An asparagine surrounded by leucine, methionine and valine side chains marks this site on a baseplate assembly protein. It sits on a surface built mostly of beta strands, and the binder is a 71-residue helical minibinder. All structures and outcomes here are computed predictions, and none has been measured in an experiment.

Target sequence (possibly one domain of the protein): MALKRMIVELGMGTDLRGSDYTKAAVRALKDALWHNSLTIAPALGKAPEDMHVRVLVGVPKPTLVDRAAVAAVLPYGTREVDVVEGGLEIMNDDGTNLTVIANVAAVVYLNVENA

Starting binder: SMSLEELFQRGLRRFYKALKEKGVSPKKVKKYMYWFAYLVSIMPDGDEHTEEDEERVFEKAMEDVEKALSQ

Predicted complex (target, then binder):
Amino acid sequence: MALKRMIVELGMGTDLRGSDYTKAAVRALKDALWHNSLTIAPALGKAPEDMHVRVLVGVPKPTLVDRAAVAAVLPYGTREVDVVEGGLEIMNDDGTNLTVIANVAAVVYLNVENA
Amino acid sequence: SMSLEELFQRGLRRFYKALKEKGVSPKKVKKYMYWFAYLVSIMPDGDEHTEEDEERVFEKAMEDVEKALSQ
Repeated sequence: MALKRMIVELGMGTDLRGSDYTKAAVRALKDALWHNSLTIAPALGKAPEDMHVRVLVGVPKPTLVDRAAVAAVLPYGTREVDVVEGGLEIMNDDGTNLTVIANVAAVVYLNVENA
Repeated sequence: SMSLEELFQRGLRRFYKALKEKGVSPKKVKKYMYWFAYLVSIMPDGDEHTEEDEERVFEKAMEDVEKALSQ
């Protein structure tokens, strides 16, 4: 049995009210996973518990992200969450509000039997 | 060389800077950033991507933006 890299899902998430980096990161991960990653194990005849997901989060201030909250988005399987400098801050037209964008890569692995 | 996720993170920041320099509105910036994410998502998976790969996807994304803005 070995972990095989099956797919990478990319996502982005925002916090429109300012600098809630955790909320932006959580939304980015949900965006990344919404259509494909939660169904990949069943589609291959595997239990969802057989998934291992490496989550790479990019935000402007990595120390402000609650990694446990990000990990909790994944309902089953194993996970690793790394938070690094990335993402964006976009000022609105009149300079009164800063929108945070987090970017996420969710790299999905499955345990498969080696031949 | 770099992983696809590293290329994604570096590329997004570079692409945002380029859109800002072109004066693209914040609403369109968000739309084009998602388009950039799509372009990266169809690249081969792996950890052997080069700076040339990074340059190629950036140039493609900018070309697409320029076409969209000229319409």

The asparagine is target N103. From binder helix 1, F8 and L12 rest against it, Q9 meets target L56, and Y16 covers target L88 and I90. Helix 2 lays M33 and Y34 on target M12, and V40 on target L10. Binder E5 and D45 form salt bridges with target R5. Each variant is made from the baseline, the best binder so far, and compared with it.

## Variant 1

Y16Q/Y34G/D45N ranks lower than the starting design. Y16 on helix 1 and Y34 on helix 2 both combine packing with a hydrogen bond, to the backbone of target E89 and M12 respectively. The edits remove both rings, along with the loop charge that pairs with target R5. The variant cannot be placed reliably, so the cost of each loss is unknown.

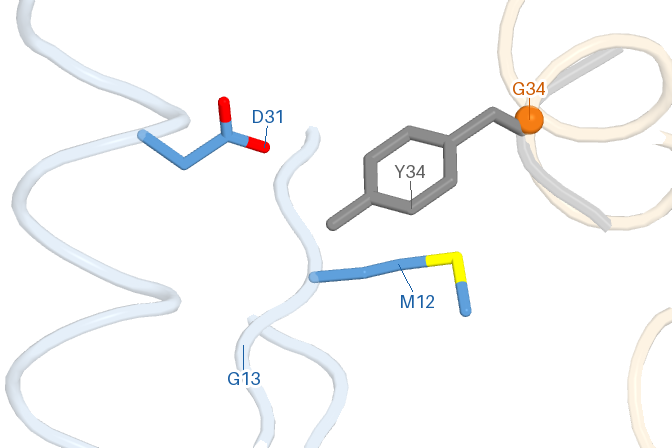
Y34G laid onto the baseline pose near target M12, G13 and D31, with the old side chain gray, the new residue orange and the target blue. Only one of the repeated predictions is pictured each time, with dashes for its possible hydrogen bonds; the description keeps to bonds found in a majority of the models.

## Variant 2

Q9S/L12V scores about level with the baseline and is not kept. Both edits shorten side chains on helix 1. S9 gives up target L56 and only grazes target V84 and N103, while V12 still meets target N103 and adds target M12. The changes may offset each other, or neither may matter much.

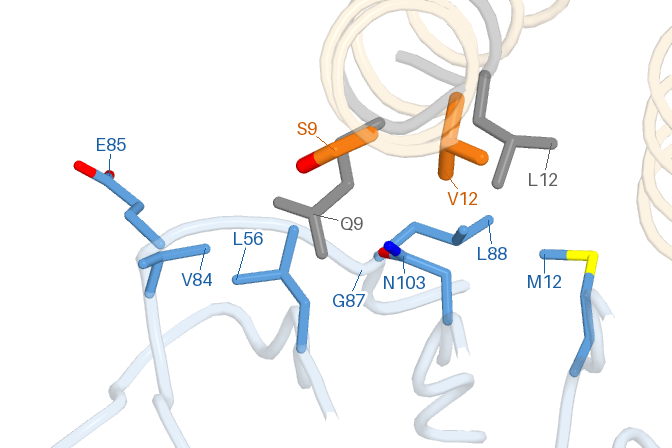
Q9S/L12V with target M12, L56, V84 and N103.

## Variant 3

L4T/D45F/G46Y is predicted to bind worse. In the baseline, L4 on helix 1 and G46 in the loop make only glancing contact around target R5, whereas D45 forms a salt bridge with it. Trading that acid for an aromatic ring is a plausible cost, though the model gives no dependable pose to check.

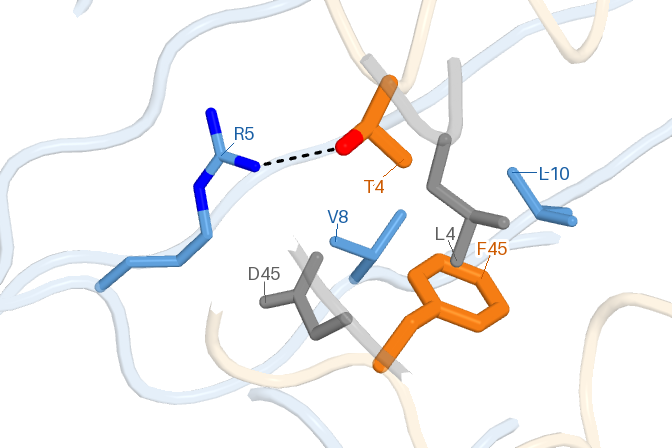
D45F/L4T beside target R5, V8 and L10.

## Variant 4

F8I/D45N scores below the baseline. The F8 ring lies against target L10 and N103, a surface that the shorter, branched isoleucine may cover poorly. Asparagine keeps the shape of D45 but lacks its attraction to target R5. The variant's placement is uncertain, and either edit could be responsible.

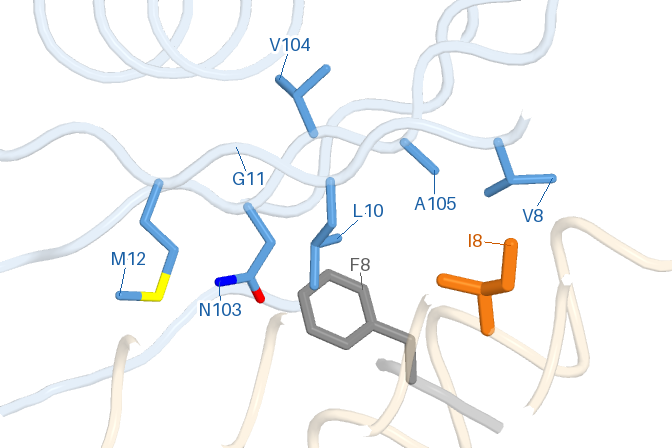
F8I among target L10, G11, M12 and N103.

## Variant 5

D45E/G46L is predicted to be damaging. Glutamate preserves the charge facing target R5 but holds it farther out, and leucine replaces a flexible glycine that only brushes that arginine. Loop geometry may therefore matter as well as charge, although no trustworthy pose confirms this.

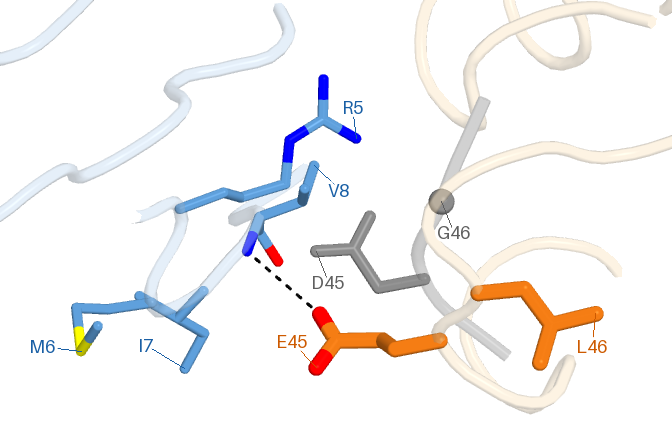
D45E/G46L near target R5, M6, I7 and V8.

## Variant 6

K30R/A37R/H49K ranks far higher and becomes the baseline. On helix 2, A37 scarcely reaches target L10. R37 stretches across target L10, G11 and M12 and forms a salt bridge with target D31, so its long stem and charged tip both find partners. R30 exchanges a faint contact with target T14 for packing against target I101, while loop position 49 has no lasting contact before or after. R37 looks like the main contributor, but this variant does not isolate it.

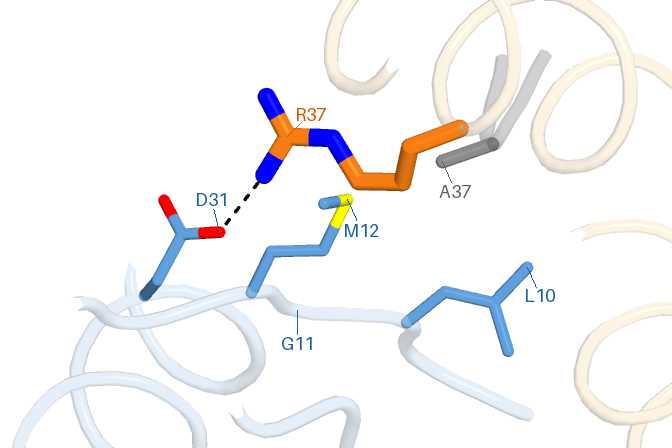
A37R with target L10, G11, M12 and D31.

## Variant 7

F8Y/Y34G ranks lower than the new baseline. The binder adopts another pose, in which position 8 has left target L10, M12 and N103, and G34 merely skims target P48. Glycine removes the packing and backbone hydrogen bond between Y34 and target M12, and may also loosen helix 2. The effect of Y8 cannot be separated from that.

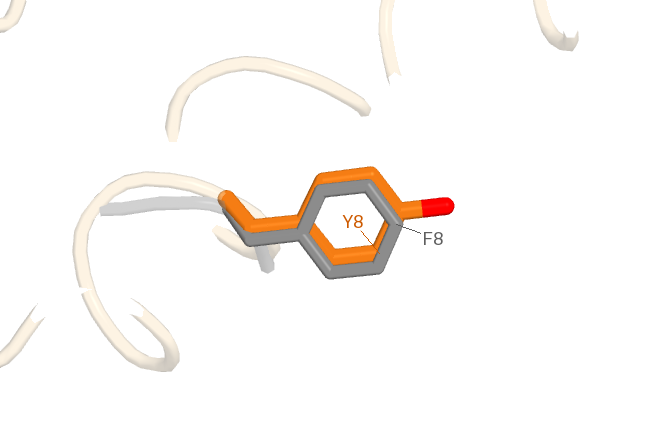
F8Y with the old binder laid onto the new pose, and no target residue near enough to draw.

## Variant 8

F8P/D45N is predicted to bind far worse. Proline removes the ring from the middle of the site and is likely to distort helix 1. The binder shifts, leaving P8 without a stable partner, and N45 hydrogen-bonds to target K30 in place of the salt bridge to target R5.

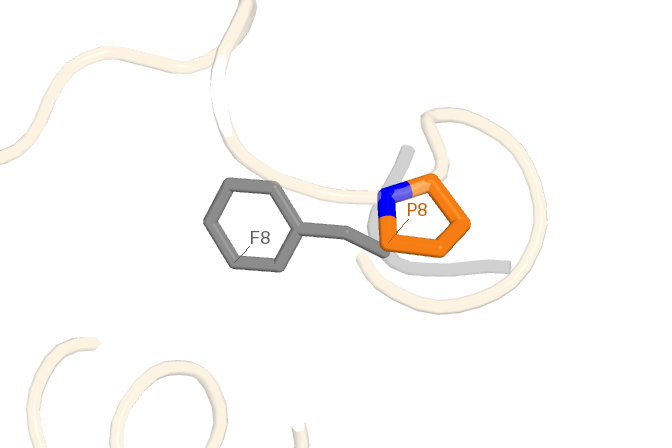
F8P with the earlier binder superimposed on the variant's pose, and no target residue within drawing range.

## Variant 9

Q9I is predicted to be advantageous and is carried forward. In the current baseline, Q9 hydrogen-bonds to target N103 and the backbone of target E85. I9 instead packs against target L56, G58 and N103, which suggests that this patch rewards a compact hydrophobic side chain more than those polar bonds. Along helix 1, E5 gains contact with target V107 and R13 with target E85, while Y16 loses target I90.

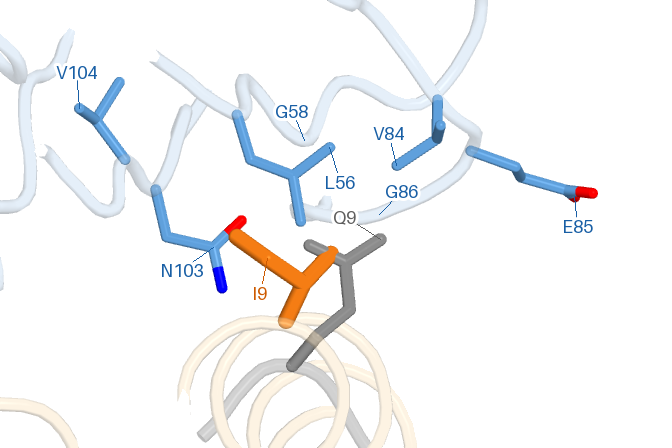
Q9I facing target L56, G58, E85 and N103.

## Variant 10

R37L scores below the baseline. Leucine still lies on target L10 and meets target G11, but loses target M12 and the salt bridge to target D31. A new hydrogen bond from Y34 to target D31 apparently does not compensate. This single edit supports the value of arginine here, probably for both reach and charge.

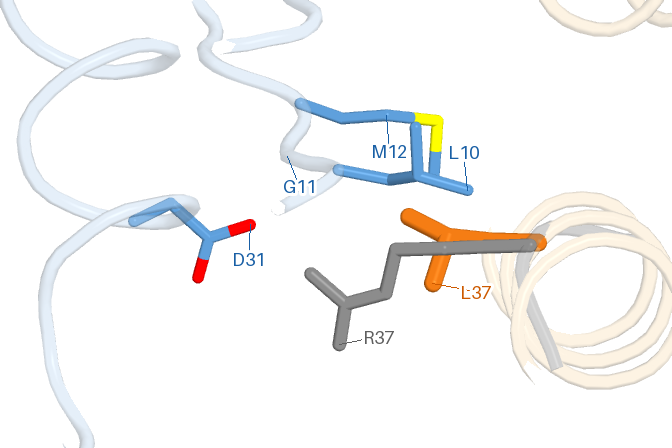
R37L next to target L10, G11, M12 and D31.

## Variant 11

With F8S, the binder is predicted to bind worse. Serine retains contact with target L10 but no longer reaches target N103, and on helix 2, R37 slips off target M12. Position 8 seems to need a large side chain to span these strands.

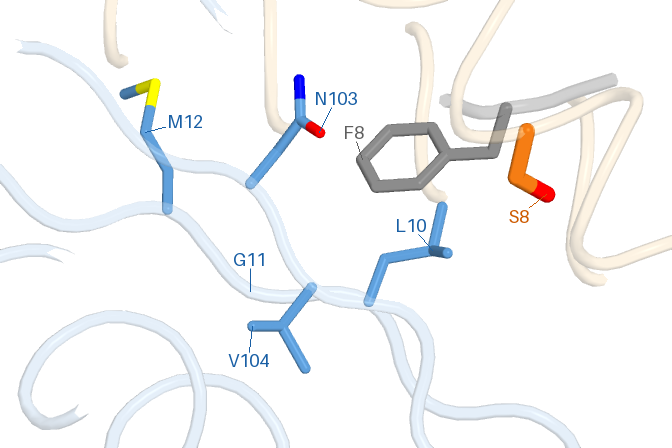
F8S with target L10, M12, N103 and V104.

## Variant 12

F8Y/L12S ranks higher, and both edits join the baseline. Y8 keeps the ring against target L10 and N103, adds target V104, and hydrogen-bonds to target N103 and the backbone of target G11. One helical turn away, S12 gives up leucine's packing on target M12 and only brushes target N103. The smaller neighbor may make room for the tyrosine hydroxyl. F8Y also appears in variant 7, so its outcome seems to depend on the accompanying changes.

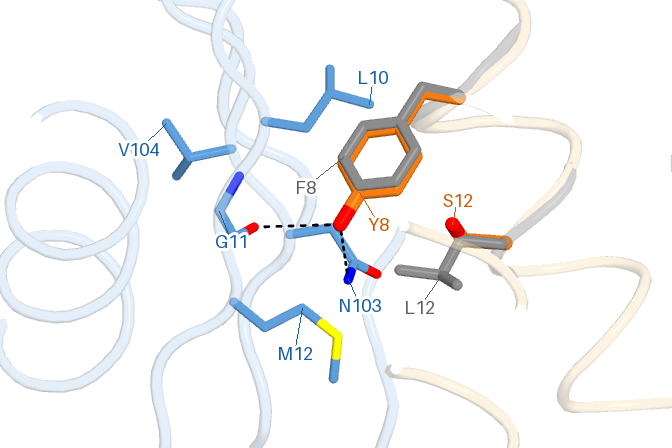
F8Y/L12S among target L10, G11, M12, N103 and V104.

## Variant 13

I9K/V29Y/R30S scores far below the baseline. Lysine brings a charge to the nonpolar patch at target L56 and G58. On helix 2, tyrosine adds bulk where V29 fits against target I90, and serine shortens an arginine that lightly touches the area around target T14 and I101. The added charge and bulk are plausible causes, but the model cannot settle on a pose.

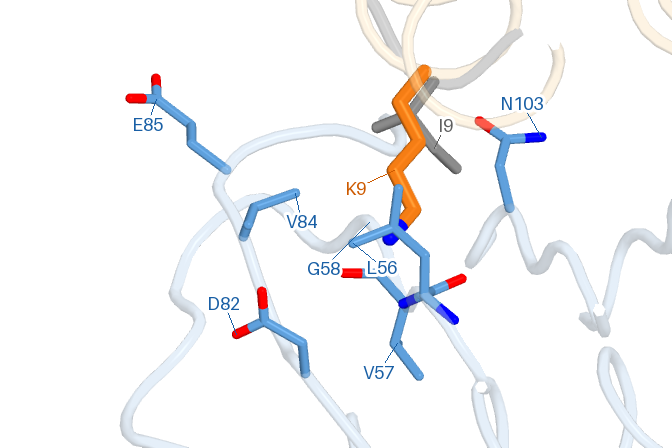
I9K laid onto the baseline pose, near target L56, G58, V84 and N103.

## Variant 14

E5D/R37W is predicted to be strongly damaging. The shorter D5 keeps its salt bridge to target R5 and its contact with target V107, but loses target L56. W37 rests on target L10 and H35 and hydrogen-bonds to the backbone of target L10, yet cannot form the salt bridge to target D31. That loss echoes R37L, though both edits may contribute.

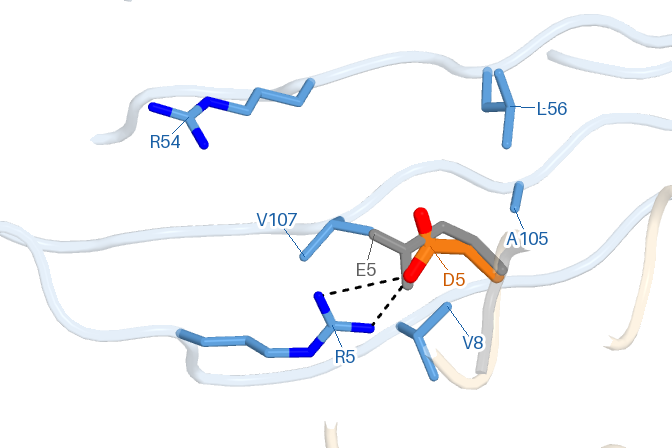
E5D beside target R5, L56 and V107.

## Variant 15

Y8T/P26D ranks far lower. Threonine is probably too short to reproduce the packing of Y8 or its hydrogen bond to target G11. On helix 2, aspartate puts a charge where P26 meets hydrophobic target I90. Both explanations rest on the baseline's contacts, since the variant has no reliable placement.

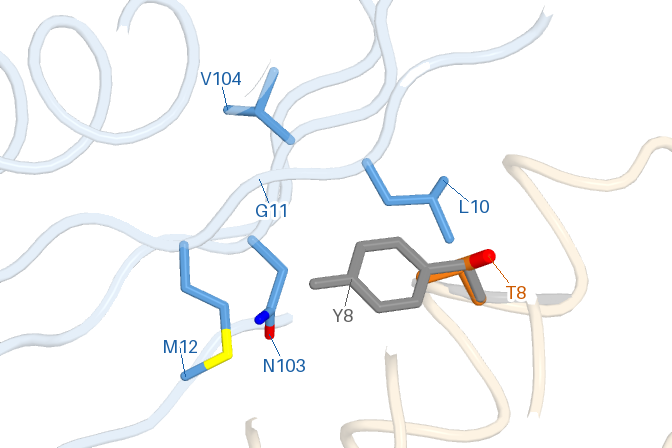
Y8T laid onto the baseline pose, with target L10, G11, N103 and V104.

## Variant 16

Y16Q/P26A is predicted to bind better and becomes the baseline. Q16 stays against target L88 and hydrogen-bonds to target N103 instead of the backbone of target E89. A26 keeps contact with target I90 and gains a backbone hydrogen bond to target D93, plausibly because alanine has the amide hydrogen that proline lacks. Target N103 also exchanges its hydrogen bond with binder Y8 for one with binder S12. Either edit could account for the gain.

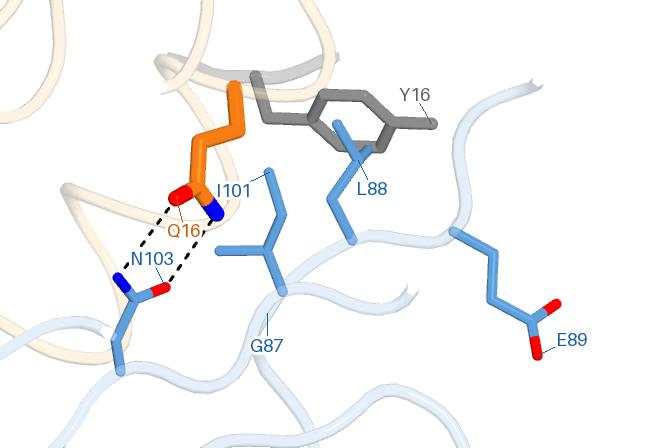
Y16Q near target L88, E89 and N103.

## Variant 17

For I9Y/Q16L/R37K, predicted binding is far worse. Y9 leaves the patch at target L56 and G58 for target V84 and E85, perhaps because the ring is too large for it. L16 still meets target L88 but cannot hydrogen-bond to target N103, and R13 loses its bond to the backbone of target G86. K37 preserves the salt bridge to target D31, which makes the helix 1 edits the likelier cause.

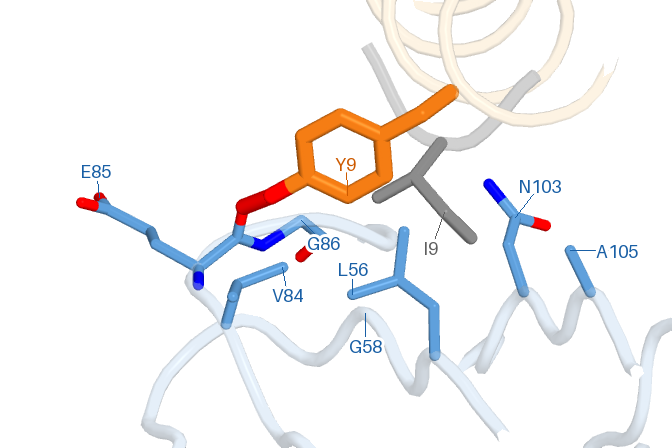
I9Y with target L56, G58, V84 and E85.

## Variant 18

L4Y/S12E scores far below the baseline. L4 only grazes target V8, whereas S12 sits against target N103 and hydrogen-bonds to it. The variant takes a different pose in which neither new side chain holds a contact. A long, charged glutamate may not fit the space serine occupies, although L4Y cannot be excluded.

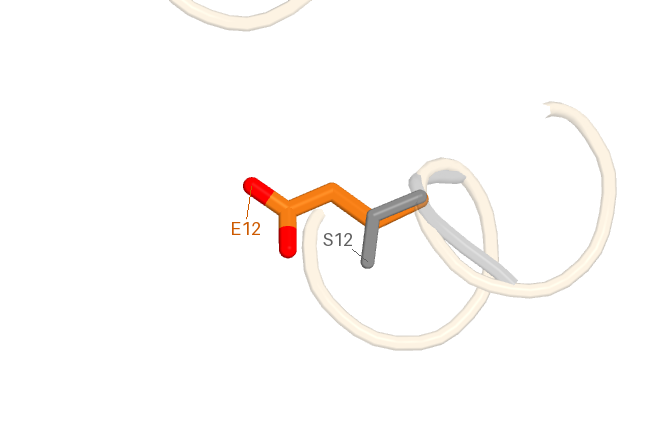
S12E with the old binder laid onto the new pose, and no target residue close enough to show.

## The final design

The best design is variant 16, which carries F8Y/Q9I/L12S/Y16Q/P26A/K30R/A37R/H49K. It ranks far higher than the start, and its interface is predicted with confidence.

Final binder: SMSLEELYIRGSRRFQKALKEKGVSAKKVRKYMYWFRYLVSIMPDGDEKTEEDEERVFEKAMEDVEKALSQ

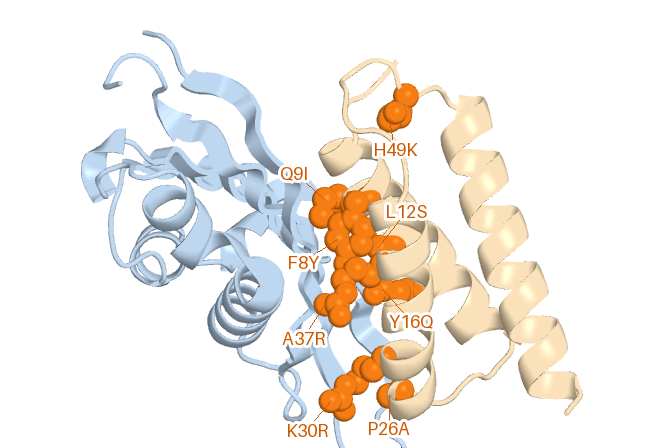
The final complex, with the target pale blue, the binder pale orange and side chains that differ from the start as orange spheres.

## What the target wants

On helix 1, the predictions favor an aromatic ring at position 8 across target L10 and N103, and a compact hydrophobic residue at position 9 against target L56 and G58. The best combination has Y8 bonding to the backbone of target G11, with neutral, polar S12 and Q16 bonding to target N103. On helix 2, they favor arginine at position 37, lying over target L10 and pairing with target D31. Single edits support the choices of a ring, isoleucine and arginine at positions 8, 9 and 37, while the other preferences are inferred from combined edits and contacts.

Around this core, the best design keeps acidic E5 and D45 at target R5, M33 and Y34 on target M12, and small A26 beside target I90 and D93. Binder R13 and K20 engage the target stretch from E85 to I90. The predictions disfavor serine at position 8 and leucine at 37. Less directly, they argue against other nonaromatic residues at 8, charge or a large ring at 9, glutamate at 12, glycine at 34, tryptophan at 37, and replacing D45.